The surface covered by this nanobody combined a polar helical face, rich in histidine and arginine, with a group of loops bearing aromatic and aliphatic side chains. It belonged to 5-formyltetrahydrofolate cyclo-ligase from Exiguobacterium. All structures, and all judgments of whether binding rose, fell or held, were computed rather than measured.

Target sequence: MLDKQTLRHAVHEQIRLLENRAVADAAIIHTVAALPEWRDAESVALTLSFGLEVDTRPLIHLAWQAGKTVLVPKVTKAGLTFHPLKSFDDVEPGVMGILEPTTPRVDASVDLCVVPGRVFDRCGYRIGWGGGYYDRFLTTYPGRTLSIAYDVQVLPEIPIESHDIPVELIVTERELIRCMQSSS

Starting nanobody: DVQLVESGGGLVQPGGSLRLSCAASGFTSDFLADGWFRQAPGKEREFIGAINTRVGSTYYADSEQGRFTISRDNSKNTLYLQMNSLRPEDTAVYYCAKSYSLGPGFRFPDEYDYWGQGTLVTVSS

A model of the two together, with the target as the first chain:
């Protein structure tokens, strides 16, 4: 089993070599928009994508067009908090220039959480952000989970730790994966 | 393939200054965060500070704010750490690191994709 850093590097190189990422992004967005999990959600949590990630901005626009509440996560010492995003004027650069919401946190439930990651397996486990913020959040989160990724980000196996929480769905430009879920 | 090489370490007296360099080779334009860490004998790698490679914003560990400055020279693909007012407790191997991501975990070694071999700084009278 390759270590997490080696896998992140190998996957990053594969994404950099992709042709037609805009076409792949559009295919991913169309599949997500057709999901019952998306259509039924009144509130969705989404990150603002960076670099070579699947672009989340079209999903944000679709959520607004459908009248959904869009929430953006912010990392705090106590974990993830969620903040309304009604326009892109609702974010400012914060620590290290990372875009952070300027709106007050809300305690509203999140119906669908779009969980970021850099590498996935077909069981819904992820290698992604350091610090384990999403794994801790997901431990008590009762809503639905989805990740969007390029096909090259989904590997046959990845290193898994005992406290990792898998996502329920992965959408790539090639397929929808409905992952087997187990309690941890 | 990306390689990082630190230099500029050495022996310095308390109160002195050093500038460390981290020269990068290979394809580096996709990195979003550059960091400096250090490791004293018997301790875990300690975060010193980081810089956002796109906009130049910096963040420093609370204990090092004001004494250390991170900068980059994009034309030479080189990251710097200027260390002033050095103390014996600054004795450590200093590492540079680069990450393809920029998220709240930038303070943690697990976020970084490439590391240099390290350069030893000894602060002793």
């Amino acid at each position: 089993m390759l270590d997490k850093q080696t896998l992140r590097h190998a996957v990053h190189e594969q994404i950099r070599l992709l042709e037609n990422r805009a076409v792949a992004d559009a295919a991913i967005i169309h599949t997500v928009a057709a999901l019952p999990e998306w259509r039924d959600a009144e509130s969705v949590a989404l990150t603002l994508s960076f670099g070579l990630e699947v672009d989340t901005r079209p999903l944000i626009h679709l959520a607004w067009q459908a009248g959904k509440t869009v929430l953006v996560p912010k990392v705090t010492k106590a974990g993830l908090t969620f903040h309304p995003l009604k326009s892109f004027d609702d974010v400012e650069p914060g620590v290290m220039g990372i875009l952070e919401p300027t709106t007050p946190r809300v305690d509203a439930s999140v119906d669908l959480c779009v969980v970021p990651g850099r590498v996935f397996d077909r069981c819904g486990y992820r290698i992604g952000w350091g610090g384990g913020y999403y794994d801790r959040f997901l431990t008590t989160y009762p809503g639905r989970t989805l990740s969007i990724a390029y096909d090259v980000q989904v590997l046959p196996e990845i290193p898994i730790e005992s406290h990792d929480i898998p996502v329920e769905l992965i959408v790539t430009e090639r397929e929808l994966i409905r992952c087997m879920q187990s309690s941890s | 393939d990306v390689q990082l090489v630190e230099s500029g370490g050495g022996l310095v007296q308390p109160g002195g200054s050093l500038r460390l360099s981290c020269a990068a080779s290979g394809f580096t334009s996709d990195f979003l965060a550059d960091g400096w860490f250090r490791q004293a004998p018997g301790k875990e790698r300690e975060f010193i500070g980081a810089i956002n490679t796109r906009v130049g914003s910096t963040y420093y560990a609370d204990s090092e704010q004001g004494r250390f400055t991170i900068s980059r020279d994009n034309s030479k693909n080189t990251l710097y750490l200027q260390m002033n007012s050095l103390r014996p407790e600054d004795t450590a191997v200093y590492y540079c690191a680069k990450s393809y991501s920029l998220g709240p975990g930038f303070r943690f070694p697990d976020e970084y994709d490439y590391w240099g071999q390290g350069t030893l700084v000894t602060v002793s009278s």

Numbering ran sequentially along each chain, with no antibody scheme. In the starting model, CDR1 lay against the target's His12, Arg16 and Phe50, CDR2 gathered around its Met96, and CDR3 spanned both helix and loops. Each mutant was compared with the parent, meaning the best design up to that point.

## Mutant 1: R107P

The CDR3 replacement R107P was predicted to be neutral and was not kept. Neither arginine nor proline held a lasting contact with the target, which probably explained the tolerance, although the binder's Glu111 lost its hydrogen bond and packing with target Gly130.

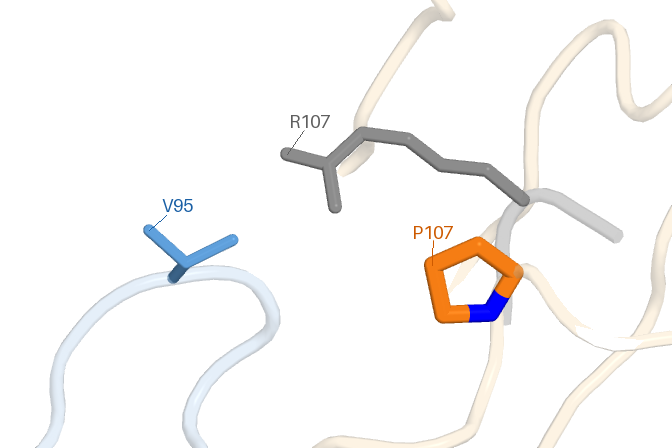
R107P near target Val95, with the old side chain in gray, the new one in orange and the target in blue. Here and below, any dashes link polar atoms that lie close in one sampled model; the discussion ignores those that don't recur across predictions.

## Mutant 2: L102G

L102G in CDR3 left the modelled interface about as good as before, so the parent stayed. Leucine had rested against target Met96 and Ile98, whereas glycine only grazed Phe50 and Ile98. Gains elsewhere, including a salt bridge from binder Asp62 to target Lys77, may have compensated.

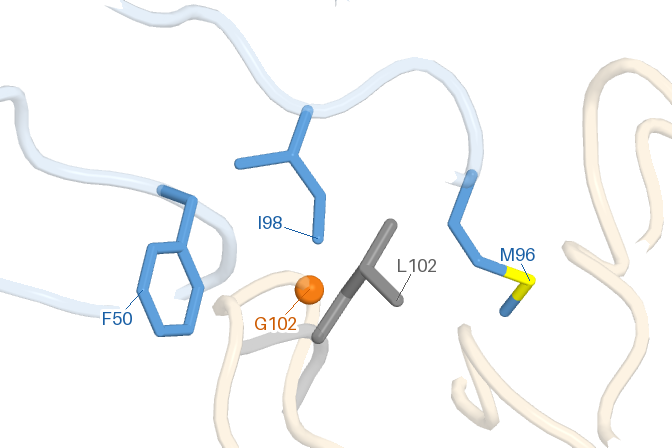
L102G beside target Phe50, Met96 and Ile98.

## Mutant 3: A50M

The calculation strongly disfavored A50M in CDR2. The small alanine had sat directly against target Met96, and with methionine the nanobody could not be placed reliably. The longer side chain probably took up room that Met96 needed.

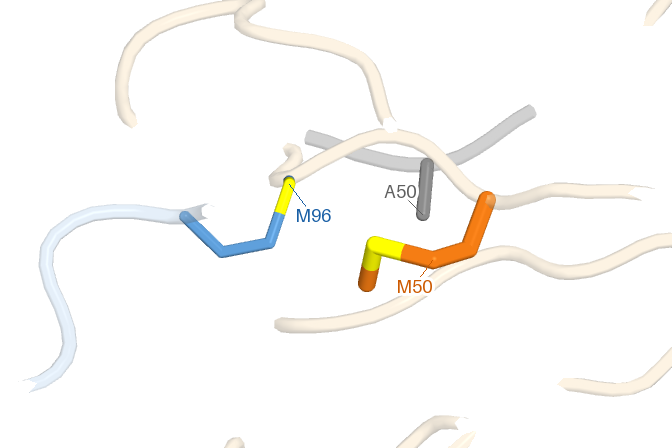
A50M next to target Met96.

## Mutant 4: Y112L

Y112L in CDR3 was expected to reduce affinity. The residue's backbone hydrogen bond moved from target Gln5 to Arg8, and binder Phe106 lost contact with target Ile98, though other CDR3 contacts appeared. Tyrosine may have helped to position the loop, since its own bond to the target had not used the side chain.

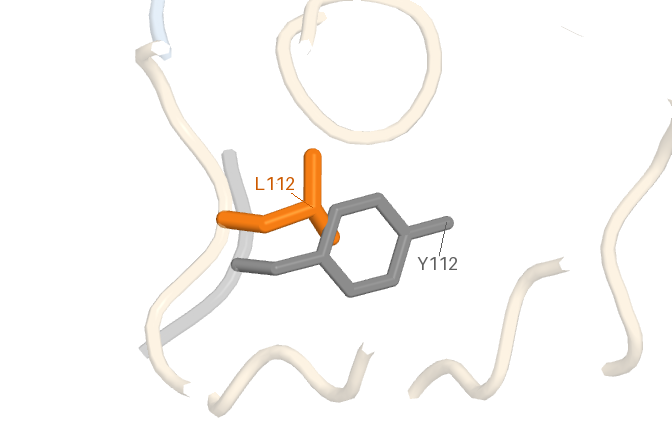
Y112L, with no target residue near enough to be shown.

## Mutant 5: D30Q, Y100N, D113I

Together, D30Q in CDR1 and Y100N and D113I in CDR3 were predicted to be neutral, and none was retained. Gln30 gave up the hydrogen bond to target His12 and the salt bridge to Arg16, while Asn100 added a hydrogen bond to His12. Ile113 leaned on target His9 in place of the aspartate's salt bridges to Arg8 and Arg118. Gains may have offset losses, but the individual effects could not be separated.

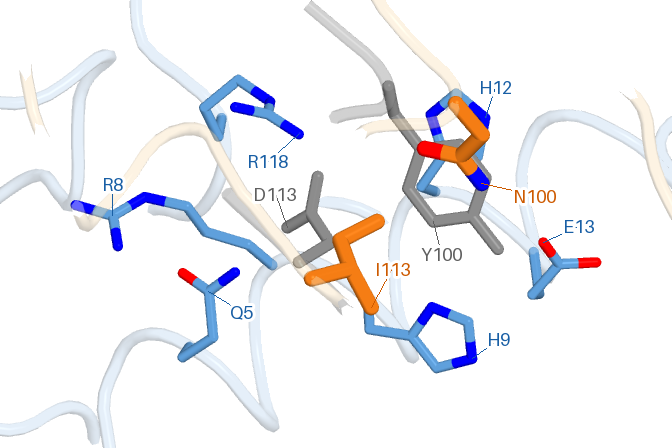
Y100N and D113I among target Arg8, His9, His12 and Arg118.

## Mutant 6: I51L, N52L, S57D

With I51L, N52L and S57D in CDR2, the nanobody was far less likely to bind, by the model. Ile51 had only brushed target Met96, but Asn52 and Ser57 had pressed against it, and Asn52 had hydrogen-bonded to its backbone. No dependable complex emerged. Losing that bond or placing a charge beside methionine could have been responsible.

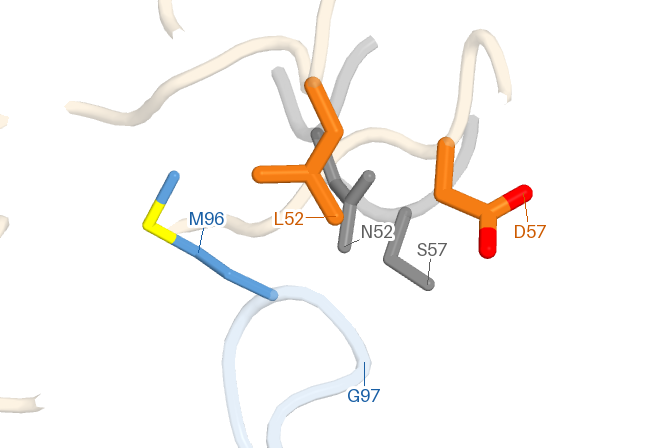
N52L and S57D by target Met96 and Gly97.

## Mutant 7: F106K, R107G, Y112F

The CDR3 combination F106K, R107G and Y112F was predicted to be highly deleterious, and its placement was uncertain. Phe106 had covered target Val95, Met96 and Ile98, a nonpolar patch poorly suited to charged lysine. This was a plausible cause, though the other replacements may have contributed.

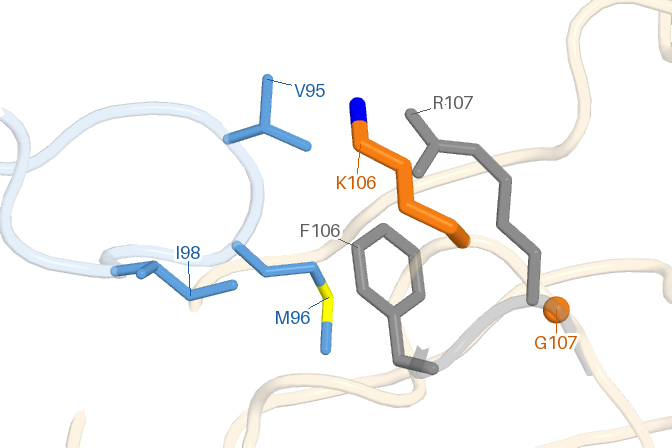
F106K and R107G laid onto the parent's pose, near target Val95, Met96 and Ile98.

## Mutant 8: P104T

P104T in CDR3 was neither favored nor disfavored by the calculation, and proline stayed. Its ring had touched target Val75 and Trp129. Threonine lost Trp129 but kept Val75 and hydrogen-bonded to that residue's backbone, apparently an even exchange.

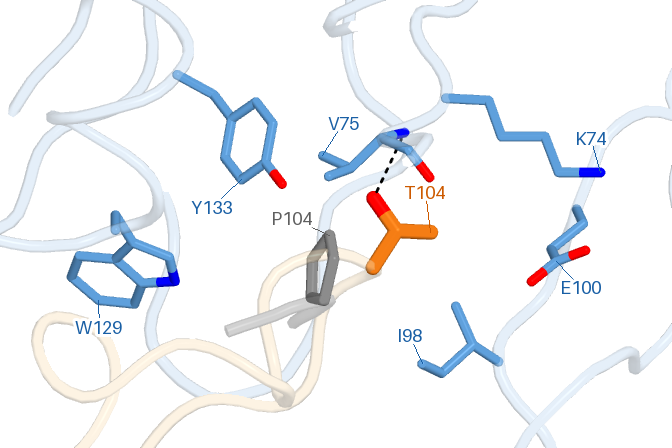
P104T with target Val75, Ile98, Trp129 and Tyr133.

## Mutant 9: F106V

The modelled interface deteriorated with F106V in CDR3. Valine still reached target Met96, but no longer Val95 or Ile98, and new packing elsewhere did not make up the difference. Being hydrophobic seemed insufficient here without the breadth to span the patch.

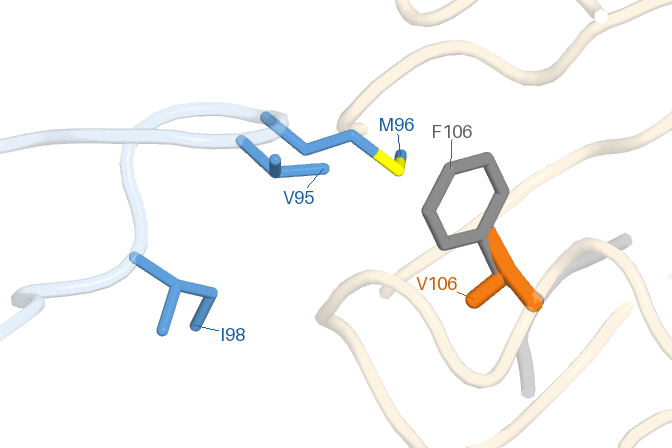
F106V facing target Val95, Met96 and Ile98.

## Mutant 10: P104R

P104R was expected to leave affinity much the same and was not adopted. Like threonine, arginine kept contact with target Val75 and gave up Trp129, which binder Ser101 now touched. With such different side chains accepted, this CDR3 position appeared permissive.

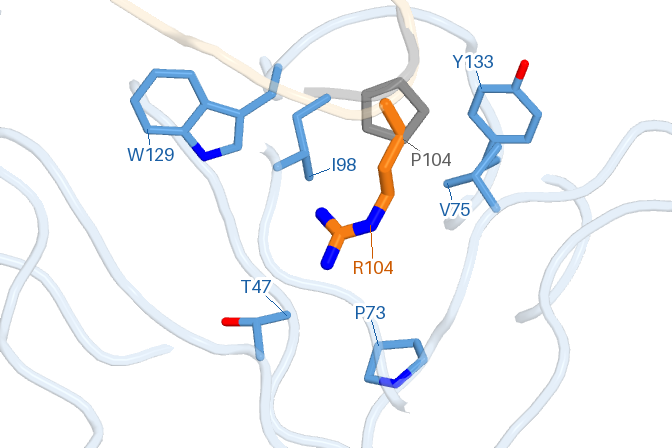
P104R among target Pro73, Val75, Trp129 and Tyr133.

## Mutant 11: N52L

On its own, N52L in CDR2 was strongly disfavored by the calculation and yielded no trustworthy binding geometry. Leucine, though close to asparagine in size, lacked the amide for hydrogen bonding to the backbone of target Met96. That bond was therefore probably important, and this replacement alone could have accounted for mutant 6.

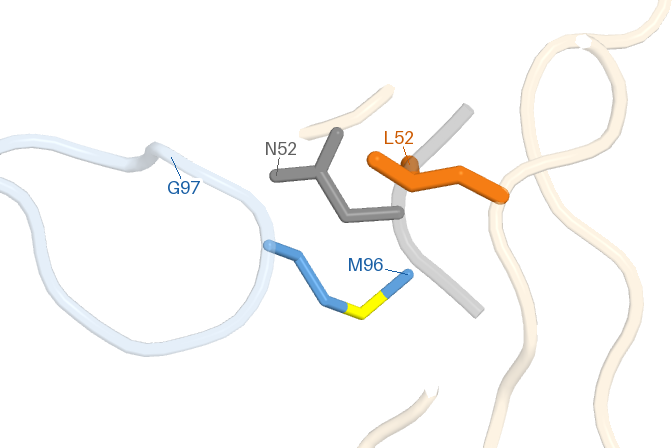
N52L beside target Met96 and Gly97.

## Mutant 12: G103I

G103I in CDR3 was predicted to be beneficial, and this mutant became the parent. Glycine had scarcely reached target Ile98, whereas isoleucine lay against target Phe50 and Trp129. Covering these aromatic rings with a nonpolar side chain was the likely gain.

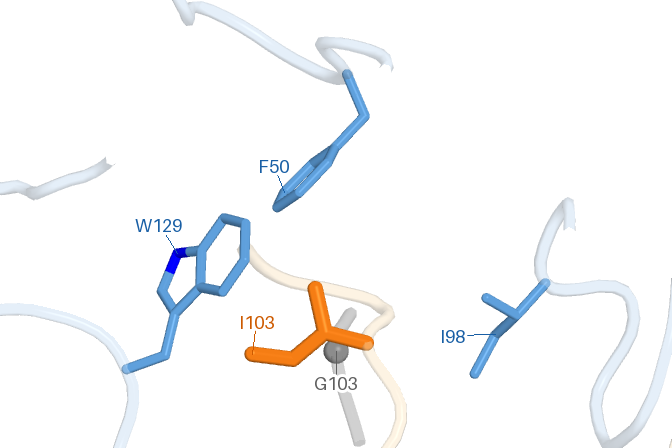
G103I with target Phe50, Ile98 and Trp129.

## Mutant 13: S101G

The modelled interface improved with S101G in CDR3, which was carried forward. Serine had touched target Phe50 and hydrogen-bonded to Arg118, while glycine only skimmed Phe50 and Trp129. Binder Tyr100 gained packing against target Trp129, but Asp30, Asp110 and Glu111 of the binder lost polar interactions. The contacts did not readily explain the gain, although glycine may have let the loop settle more comfortably.

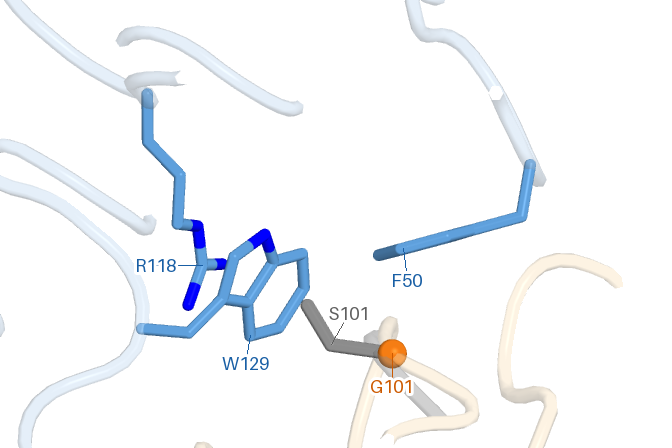
S101G near target Phe50, Arg118 and Trp129.

## Mutant 14: I103G, E111Y, Y114R

I103G, E111Y and Y114R, all in CDR3, were together expected to enhance affinity and gave the new parent. Returning to Gly103 surrendered the isoleucine's contacts with target Phe50 and Trp129. Tyr111 kept target Trp129 but not Gly130, and Arg114 stayed against target His9. Elsewhere, binder Asp1 and Tyr100 gained hydrogen bonds to His9, and binder Asp30 recovered its salt bridge to target Arg16. A better grip on the helix may have explained the result, but no single replacement could be credited.

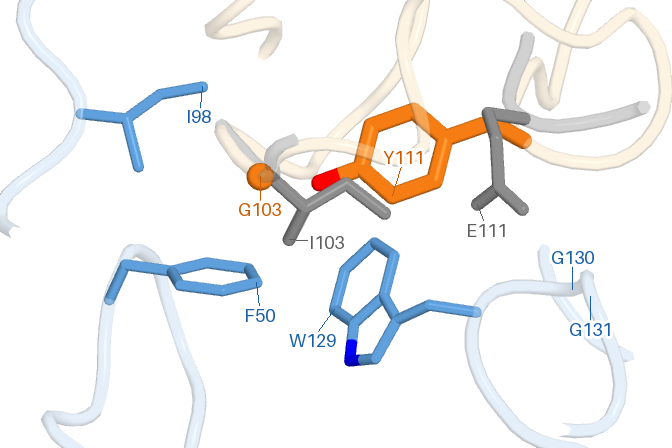
E111Y and I103G with target Phe50, Ile98, Trp129 and Gly130.

## Mutant 15: D30N, L102A, R114Y

Combining D30N in CDR1 with L102A and R114Y in CDR3 made the modelled interface deteriorate sharply. Asn30 lost the aspartate's hold on target His12 and Arg16, and Ala102 touched target Phe50 instead of Ile98. Tyr114 remained on target His9, but the hydrogen bonds to His9 from binder Asp1 and Tyr100 vanished. Disruption along the helix was a possible cause, despite new bonds there from binder Thr28. Blame could not be assigned, especially as mutant 5 had tolerated losing Asp30.

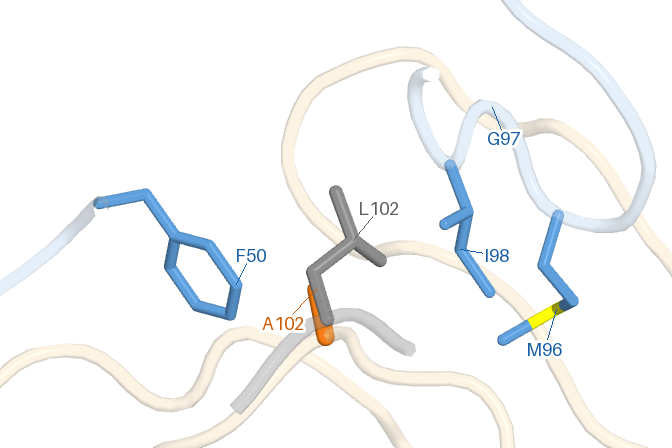
L102A beside target Phe50, Met96 and Ile98.

## Mutant 16: G101M

By the model, G101M in CDR3 made the nanobody less likely to bind. Methionine made fuller contact than glycine, reaching target Phe50, Arg118 and Trp129. However, binder Tyr100 and Tyr111 came away from Trp129, and binder Pro104 from target Ile98. The added bulk apparently displaced useful neighbors, consistent with the earlier preference for glycine over serine.

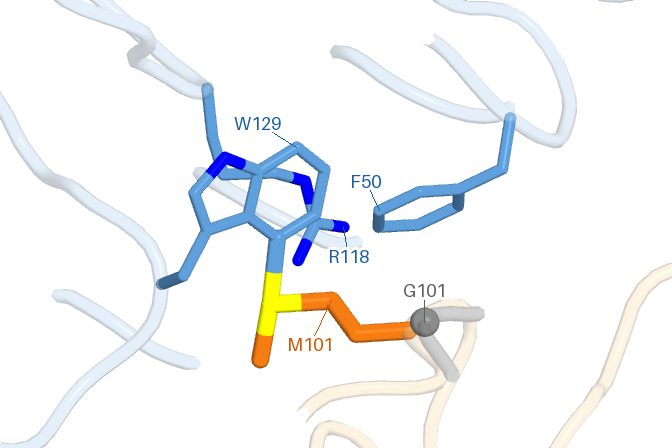
G101M facing target Phe50, Arg118 and Trp129.

## Mutant 17: D113L

D113L in CDR3 was predicted to be severely deleterious. Leucine lay against target Arg8, His9 and Arg118 but could not replace the salt bridge to Arg118, and binder Asp1 and Asp30 lost their hydrogen bonds to the helix. An acid seemed to suit these basic surroundings. Isoleucine had been tolerated in mutant 5, however, so the penalty may have depended on side-chain shape or on the surrounding sequence.

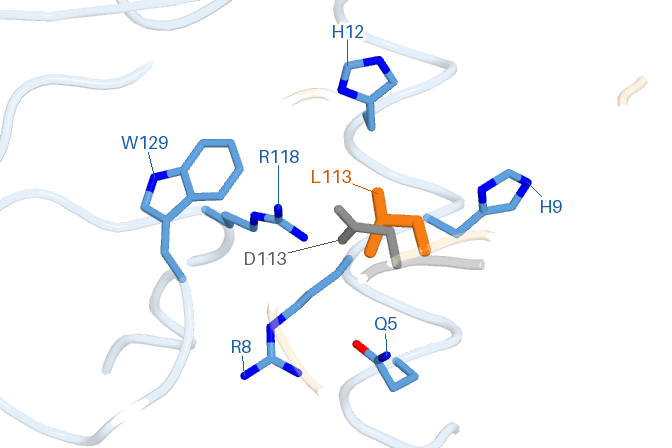
D113L among target Arg8, His9, His12 and Arg118.

## Mutant 18: S99W

The calculation disfavored S99W in CDR3. Serine had made only glancing contact with target Trp129, and the much larger tryptophan merely brushed Trp129 and Arg118. Binder Tyr111 gained contact with target Gly130, while binder Pro104 left target Ile98. These shifts offered no clear explanation.

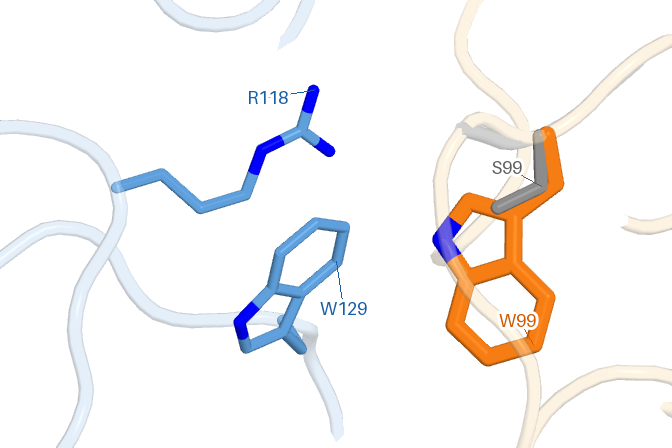
S99W near target Arg118 and Trp129.

## What the predictions favored

The best design overall was mutant 14, predicted to be far better than the start and modelled with a confident interface. It carried S101G, E111Y and Y114R, with position 103 back at glycine.

Final nanobody: DVQLVESGGGLVQPGGSLRLSCAASGFTSDFLADGWFRQAPGKEREFIGAINTRVGSTYYADSEQGRFTISRDNSKNTLYLQMNSLRPEDTAVYYCAKSYGLGPGFRFPDYYDRWGQGTLVTVSS

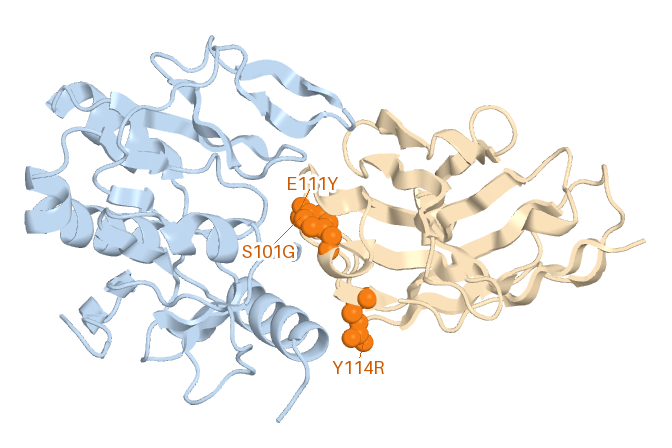
The whole final complex, with the target in pale blue, the binder in pale orange and side chains differing from the start as orange spheres.

Around the target's Met96 loop, the predictions favored a close fit from the binder: a small Ala50, an Asn52 able to hydrogen-bond to the backbone, and a broad nonpolar Phe106, supported by Ser57 and Tyr59. Beside target Trp129, they favored glycine at binder position 101, with the aromatic Tyr100 and Tyr111 supplying the packing. Binder positions 102, 104 and 107 accepted the single replacements tried.

On the polar face, the favored binder offered complementary charges and hydrogen bonds. Its Asp30 met target His12 and Arg16, its Asp113 paired with target Arg118, and its Asp1, Tyr100 and Arg114 surrounded target His9. The binder changes to avoid, by these predictions, were added bulk at 50, 99 or 101, leucine at 52, 112 or 113, and a smaller side chain at 106.